A binder for this helical site on a Myb-like domain-containing protein from Kwoniella faces a mixed chemical problem: nonpolar side chains lie among amides that can form hydrogen bonds and flexible, positively charged lysines and arginine. Every structure and outcome described here is computed, and none comes from a binding measurement.

Target sequence: MPPKREQLSSSPERDLKPFIEKKKKVAGSPSKTKTSWTTTEEIKFRDGINAIVKKHLWNELKNDPELVKRGSNGVAQHWIAMYKKM

Starting antibody Fv: VH: QVQLVQSGAEVKKPGASVKVSCRASGYDIEFYSVSWVRQAPGQGLEWMGWIEAFFGVTDYSQKLQGRVTMTTDTSTNTVYMELRTLQSDDTAVYYCARVPVEEEDDDYADTLDVWGQGTTVTVSS VL: DVVMTQSPLSLPVTLGQPASISCRSSQSLLNYNGNTSLNWFQQGPGQSPRRLIYKVSNRASGVPDRFSGSGSGTDFTLKISRVEAEDVGVYYCMQTSHSPYTFGGGTKVEIK

This is the structural model for those sequences.
Amino acid sequence: MPPKREQLSSSPERDLKPFIEKKKKVAGSPSKTKTSWTTTEEIKFRDGINAIVKKHLWNELKNDPELVKRGSNGVAQHWIAMYKKM
Amino acid sequence: QVQLVQSGAEVKKPGASVKVSCRASGYDIEFYSVSWVRQAPGQGLEWMGWIEAFFGVTDYSQKLQGRVTMTTDTSTNTVYMELRTLQSDDTAVYYCARVPVEEEDDDYADTLDVWGQGTTVTVSS
Amino acid sequence: DVVMTQSPLSLPVTLGQPASISCRSSQSLLNYNGNTSLNWFQQGPGQSPRRLIYKVSNRASGVPDRFSGSGSGTDFTLKISRVEAEDVGVYYCMQTSHSPYTFGGGTKVEIK
Repeated sequence: MPPKREQLSSSPERDLKPFIEKKKKVAGSPSKTKTSWTTTEEIKFRDGINAIVKKHLWNELKNDPELVKRGSNGVAQHWIAMYKKM
Repeated sequence: QVQLVQSGAEVKKPGASVKVSCRASGYDIEFYSVSWVRQAPGQGLEWMGWIEAFFGVTDYSQKLQGRVTMTTDTSTNTVYMELRTLQSDDTAVYYCARVPVEEEDDDYADTLDVWGQGTTVTVSS
Repeated sequence: DVVMTQSPLSLPVTLGQPASISCRSSQSLLNYNGNTSLNWFQQGPGQSPRRLIYKVSNRASGVPDRFSGSGSGTDFTLKISRVEAEDVGVYYCMQTSHSPYTFGGGTKVEIK
């Protein structure tokens, strides 16, 4: 099951149980209090995406017959423009 | 303001290597490409190659392939060009020049907007 | 490699008069995105090159409006409407549409 926005932890400590059983839903089970991401958390998340892009994006795109024409510099510049707006 | 400041003049013997530095200020080198261009005495400009620092991609002129290496050091905001196995016809002024960030992707076209002051490399026996 | 041919090689001009420099490429400089990657630089005596024009006709910041660029495909022109003393030096065209980047041979502008 893919994590939502908060999942890609290196080592989450979790008591994971199989989803195979259907359980009757019990109202009132407290969920974690949802809080908005802090400015610091958003910056770390964005910077994490940038690190992945920097390491991998050109290798994924250099064999695309349309995007190879832009070159690594063109792809980098496009991402940098998007990143600055994030 | 954007500036590129290069290392000082070098005198080398044939067969040696030279490593020229290009320190950037006013921008992060991680987000820009840099070309190196040289000019032999009384001659025109010759493109040597570029380094795209974000992905770490280089493209060297075929004439210099195998003798040139371009690298970056983001901690000092500096780009390097090393030319090995120097010959007398490598005597030149060596320039670094920045490739700017385009305003819009549809208008992208490489250019060289800011130039370093040049580094004279003299190769003599 | 794309060969860039400038003419004339030497251009003596009188102050206040116009000057025109031609640059021709051995291949079209039209890019996939419809832009044309043709640049003009000026190198004053003892100085680093500085950019004058990019994408054929766009003037770089701080470049006086007496400089203009034009052309398309393989034929390009730099014009100086009224030459001033500070305009002396060598002018280079450069293409960045094709690797390797290549420069024209230069045009030396001097005051006669």

Numbering is sequential along each chain. Antibody residues are marked heavy or light, and unmarked residues belong to the target. At the start, heavy F54 and F55 in CDR-H2 lie against a largely nonpolar helical surface, heavy E30 forms a salt bridge with K54, and heavy S33, Y108 and D110 hydrogen-bond to N73. Each mutant is made from, and compared with, the incumbent, the best design up to that point.

Upon heavy F55M, the complex is predicted to form less readily. The phenylalanine rests against K54, L57, W58, S72, V75 and A76, whereas the mutant cannot be placed with confidence. Methionine is also nonpolar, but its flexible chain may be a poor substitute for a broad, rigid ring. Heavy F55 stays.

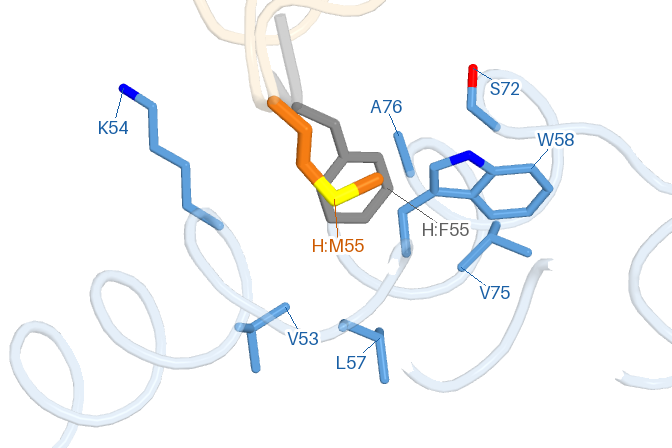
Heavy F55M laid onto the earlier pose near target L57, W58 and V75, with the old side chain gray, the new one orange and target residues blue. The close-ups each come from a single predicted structure, whose polar contacts are dashed; some don't hold up in repeat predictions, and the text doesn't count them.

It would seem that heavy E52S, in CDR-H2, leaves predicted affinity about where it was. Glutamate lies against N73, which the shorter serine hardly reaches. The pose shifts, costing heavy F31 its backbone hydrogen bond to Q77 and separating heavy F54 from N50 and heavy V57 from S72. The glutamate's charge appears dispensable, but the incumbent stands.

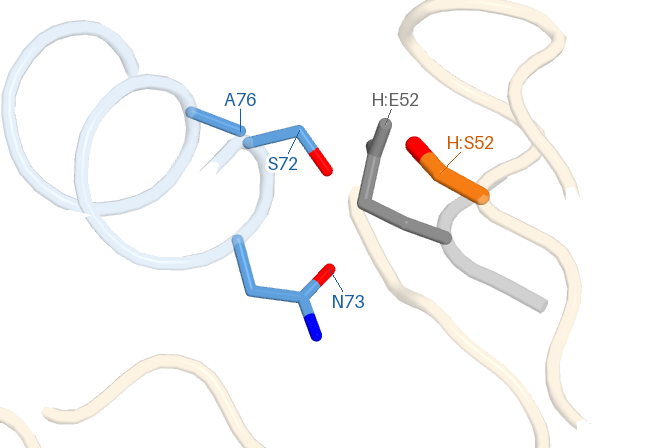
Heavy E52S with target S72, N73 and A76.

Should heavy F55D be made, recognition of the target is expected to deteriorate sharply. No reliable pose emerges. Aspartate removes the ring and offers a carboxylate to the surface around L57, W58 and V75, where shedding its water would probably be costly. The replacement is discarded.

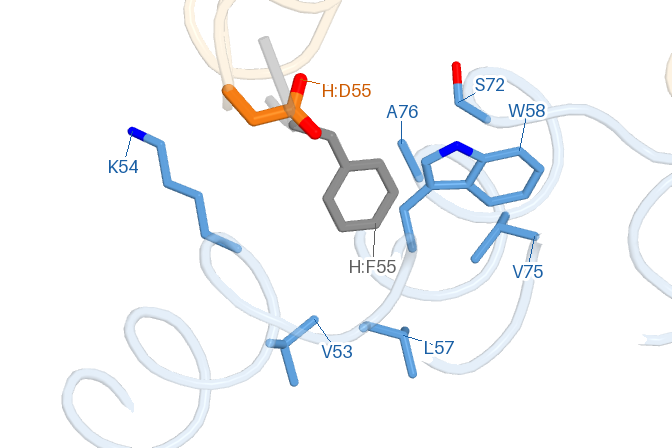
Heavy F55D laid onto the earlier pose near target L57, W58 and V75.

Swapping in heavy Y108N, in CDR-H3, is predicted to give a roughly equal binder. The tyrosine's hydrogen bond to N73 goes, and in a shifted pose the asparagine only grazes K4, R5 and E6 near the target's amino terminus. That bond therefore seems inessential. The incumbent is unchanged.

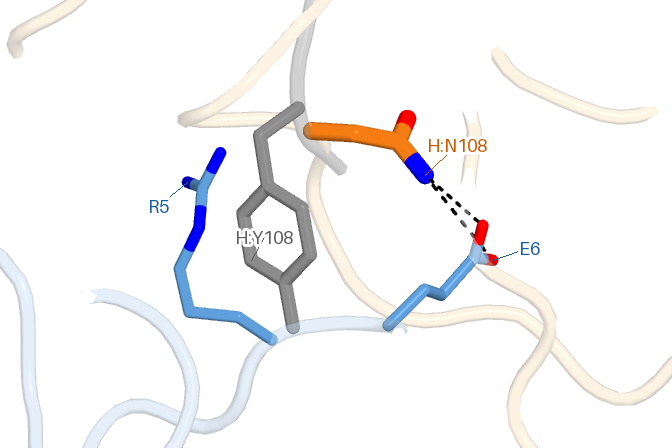
Heavy Y108N near target R5 and E6, with the old binder laid onto the new pose.

Upon heavy E52N, the modelled complex forms more readily. Where glutamate merely rests against N73, asparagine hydrogen-bonds to it. The pose shifts, and heavy F31 loses its backbone bond to Q77. A neutral amide can both donate and accept hydrogen bonds, and this one plausibly has the reach that serine lacks. The mutant becomes the incumbent.

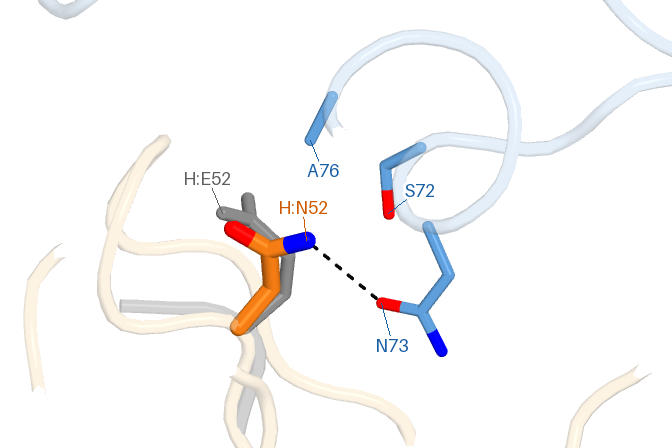
Heavy E52N with target S72, N73 and A76, the old binder laid onto the new pose.

It would seem that heavy E102D, in CDR-H3, leaves computed affinity much as it was. The incumbent's backbone hydrogen bond from this position to Q77 fades to a marginal contact, while the pose shifts and heavy N52 gains a bond to the backbone of S72. Loss and gain may offset each other. Heavy E102 is retained.

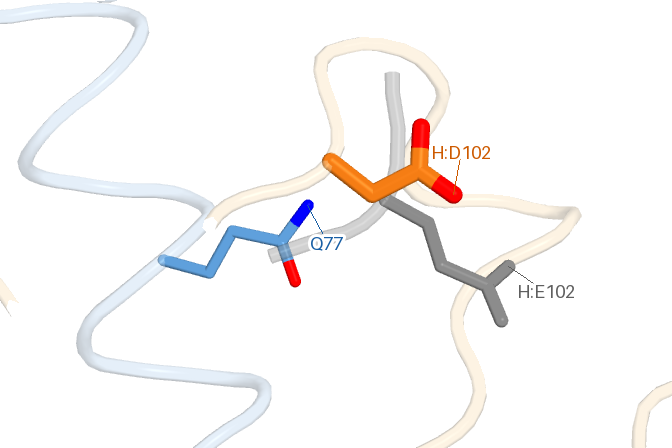
Heavy E102D with target Q77.

Should heavy F54W be made, predicted recognition deteriorates greatly. The phenylalanine fits against N50, V53, K54, A76 and W79, but the tryptophan mutant has no dependable pose. Aromatic character alone is evidently insufficient, perhaps because the larger indole does not fit the available space. Heavy F54 stays.

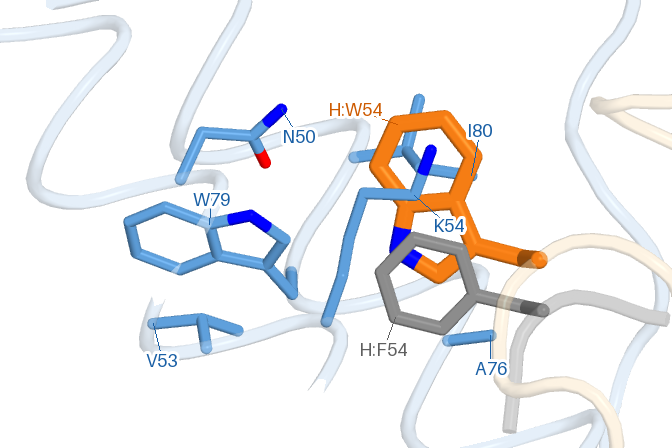
Heavy F54W with target N50, V53, K54, A76, W79 and I80.

Swapping in heavy F31E, in CDR-H1, is expected to give a stronger binder. The ring's packing against I80 and Y83 is exchanged for a salt bridge with K84, and as the pose shifts, light Y32 comes away from R70. Pairing with the lysine appears to be worth more here than covering nonpolar surface. This mutant, carrying heavy E52N+F31E, is the new incumbent.

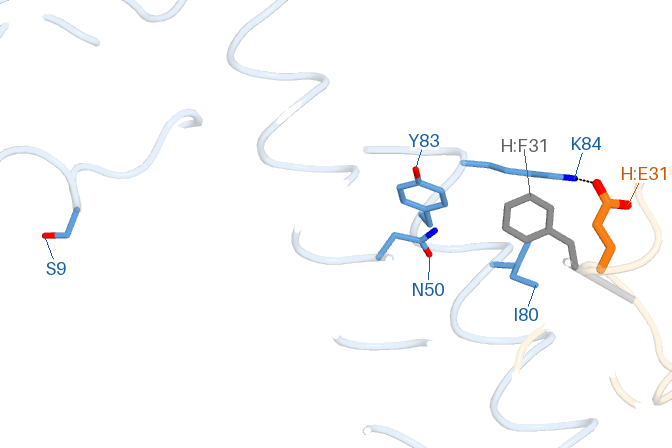
Heavy F31E with target I80, Y83 and K84.

Upon heavy F55A+Y108L, the complex is predicted to form far less readily. The incumbent has heavy F55 on its nonpolar patch and heavy Y108 now against R70, whereas the mutant's placement is uncertain. The two effects cannot be separated, although losing the ring at heavy position 55 is the likelier cause, given the methionine and aspartate results. Neither replacement is kept.

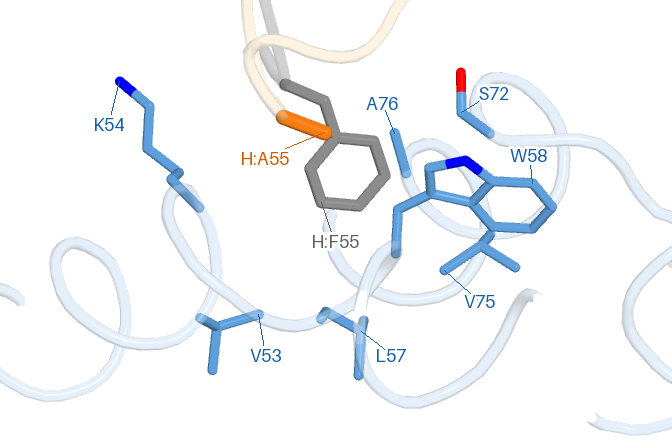
Heavy F55A, from the paired mutant, with target L57, W58 and V75.

It would seem that heavy P100K, in CDR-H3, leaves predicted affinity essentially unchanged. Proline and lysine alike make only glancing contact with Q77. The new charge finds no partner on the target, which is consistent with a peripheral position. The incumbent stands.

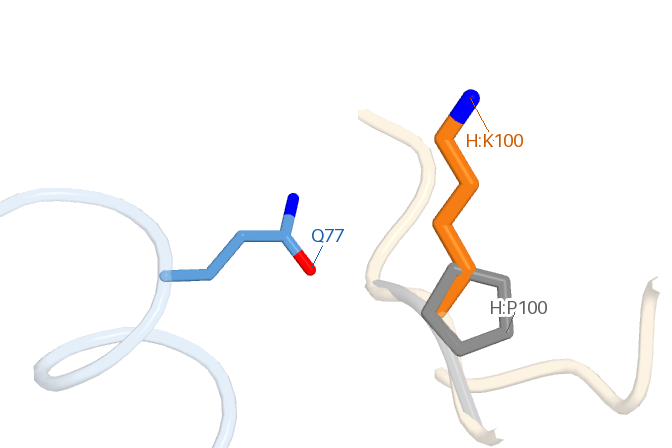
Heavy P100K with target Q77.

Should heavy S33A+Y108F be made, recognition is expected to improve. Each replacement removes a hydroxyl. In CDR-H1, alanine gives up the serine's hydrogen bond to N73 and scarcely meets it, while the CDR-H3 phenylalanine lies against R70 as tyrosine did. Light N33 also gains contact with K69. Having fewer polar groups to desolvate may help, but neither replacement can be credited alone. Both pass into the new incumbent.

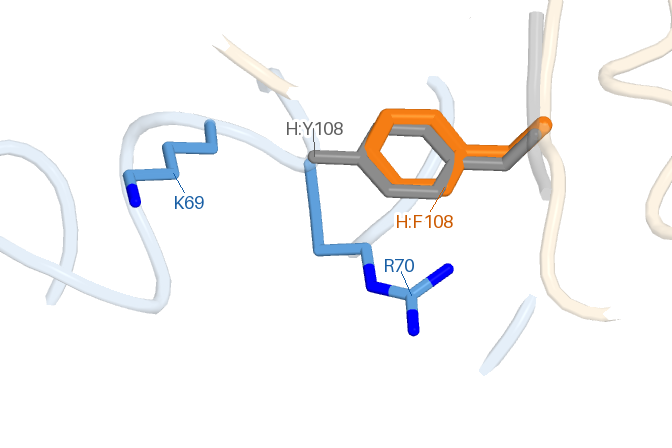
Heavy Y108F, from the paired mutant, with target K69 and R70.

Swapping in heavy V101N, in CDR-H3, gives a weaker binder in the prediction. Valine packs against N73 while its backbone hydrogen-bonds to Q77, and asparagine keeps neither interaction, simply resting on Q77. Heavy D106 gains a backbone bond to R70, and light N33 leaves K69. A compact nonpolar group seems better suited here, and the valine is retained.

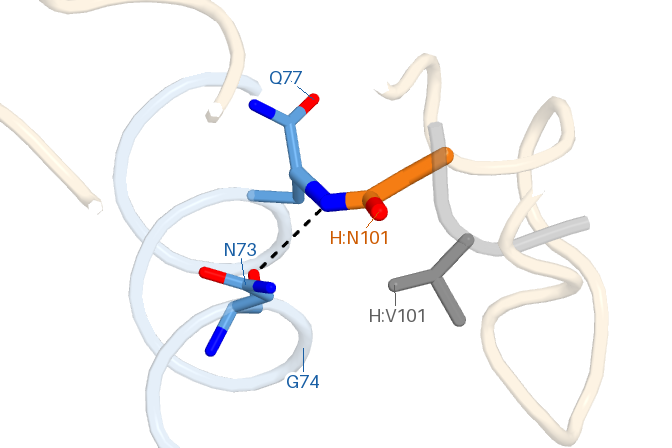
Heavy V101N with target N73, G74 and Q77.

Upon heavy V101T, the modelled complex forms less readily. Threonine keeps the backbone bond to Q77 and adds a side-chain bond, but loses the packing on N73. In the shifted pose, heavy N52 bonds to the S72 backbone, heavy F108 meets G74 and light N33 leaves K69. Because threonine is close to valine in shape, the result suggests that nonpolar contact with N73 outweighs extra hydrogen bonds. The incumbent stands.

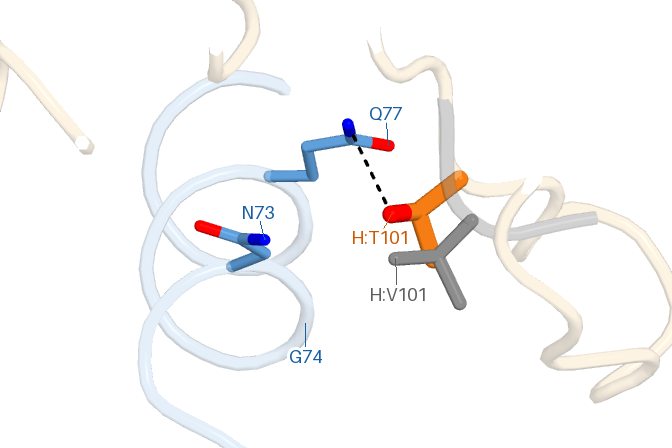
Heavy V101T with target N73, G74 and Q77.

It would seem that heavy N52H leaves predicted affinity lower. Histidine lies against N73 and A76 but does not reproduce the asparagine's hydrogen bond. Of the residues tried here, only asparagine makes that bond to N73, which probably explains its advantage. Heavy N52 is kept.

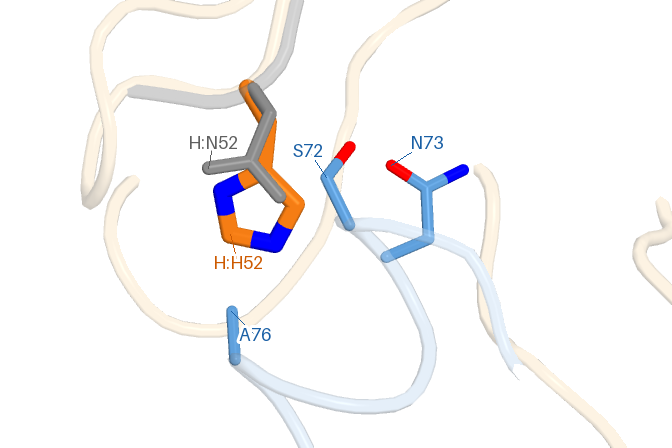
Heavy N52H with target S72, N73 and A76.

Should heavy D110L be made, computed recognition deteriorates. By now this CDR-H3 aspartate only brushes N73, as does the leucine, so direct contacts do not explain the result. Light N33 loses contact with K69, and an effect on loop conformation is possible but unproven. The aspartate stays.

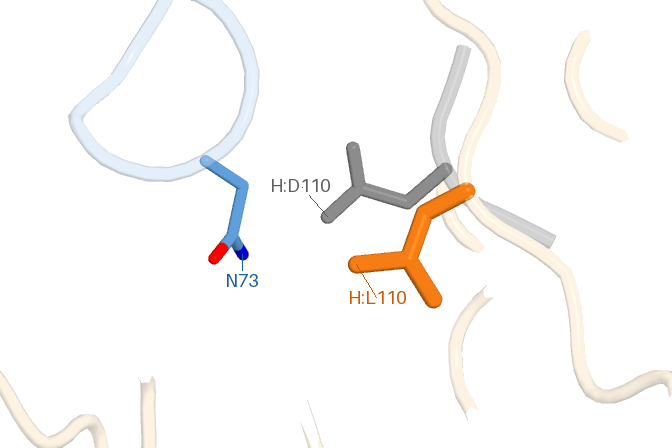
Heavy D110L with target N73.

Swapping in heavy E103L + light Y32W is predicted to give about as good a binder. In CDR-H3, a glutamate that skims R70 becomes a leucine resting on Q77 and H78. In CDR-L1, tryptophan keeps the tyrosine's contact with K69, bonds to its backbone and reaches R70. Heavy N52 gains a bond to the S72 backbone, while light N33 leaves K69. The added contacts bring no clear net benefit, and the pair is not adopted.

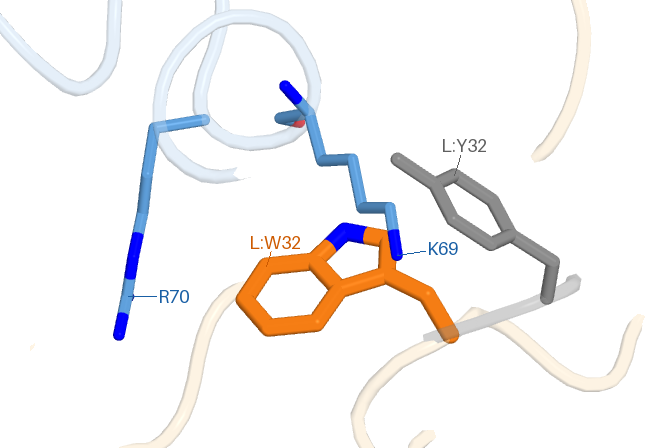
Light Y32W, from the paired mutant, with target K69 and R70, the old binder laid onto the new pose.

The best design overall carries heavy F31E+S33A+E52N+Y108F and an unchanged light chain. It is predicted to bind far better than the starting antibody, with a confidently modelled interface.

Final sequence: VH: QVQLVQSGAEVKKPGASVKVSCRASGYDIEEYAVSWVRQAPGQGLEWMGWINAFFGVTDYSQKLQGRVTMTTDTSTNTVYMELRTLQSDDTAVYYCARVPVEEEDDDFADTLDVWGQGTTVTVSS VL: DVVMTQSPLSLPVTLGQPASISCRSSQSLLNYNGNTSLNWFQQGPGQSPRRLIYKVSNRASGVPDRFSGSGSGTDFTLKISRVEAEDVGVYYCMQTSHSPYTFGGGTKVEIK

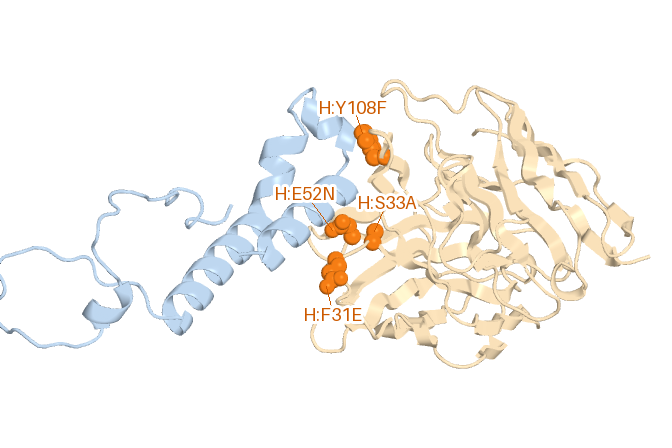
The whole final complex, with the target pale blue, the binder pale orange and side chains that differ from the start as orange spheres.

For this target, the predictions favor a nonpolar core of phenylalanines, with heavy F54 against V53, A76, W79 and I80, and heavy F55 against L57, W58 and V75. Beside it, N73 is best served by a hydrogen-bonding amide at heavy 52 and a compact nonpolar side chain at heavy 101, whose backbone bonds to Q77. Acidic residues at heavy 30 and 31 pair with K54 and K84. Heavy F108 rests on R70 and is favored jointly with heavy A33, while light Y32 and N33 lie against K69.

The predictions argue against enlarging heavy F54 to tryptophan, removing the ring of heavy F55, making heavy V101 polar, or placing histidine at heavy 52 or leucine at heavy 110. Extra contacts alone are a poor guide, since the modelled interface appears to depend more on a close nonpolar fit with well-placed polar partners around it.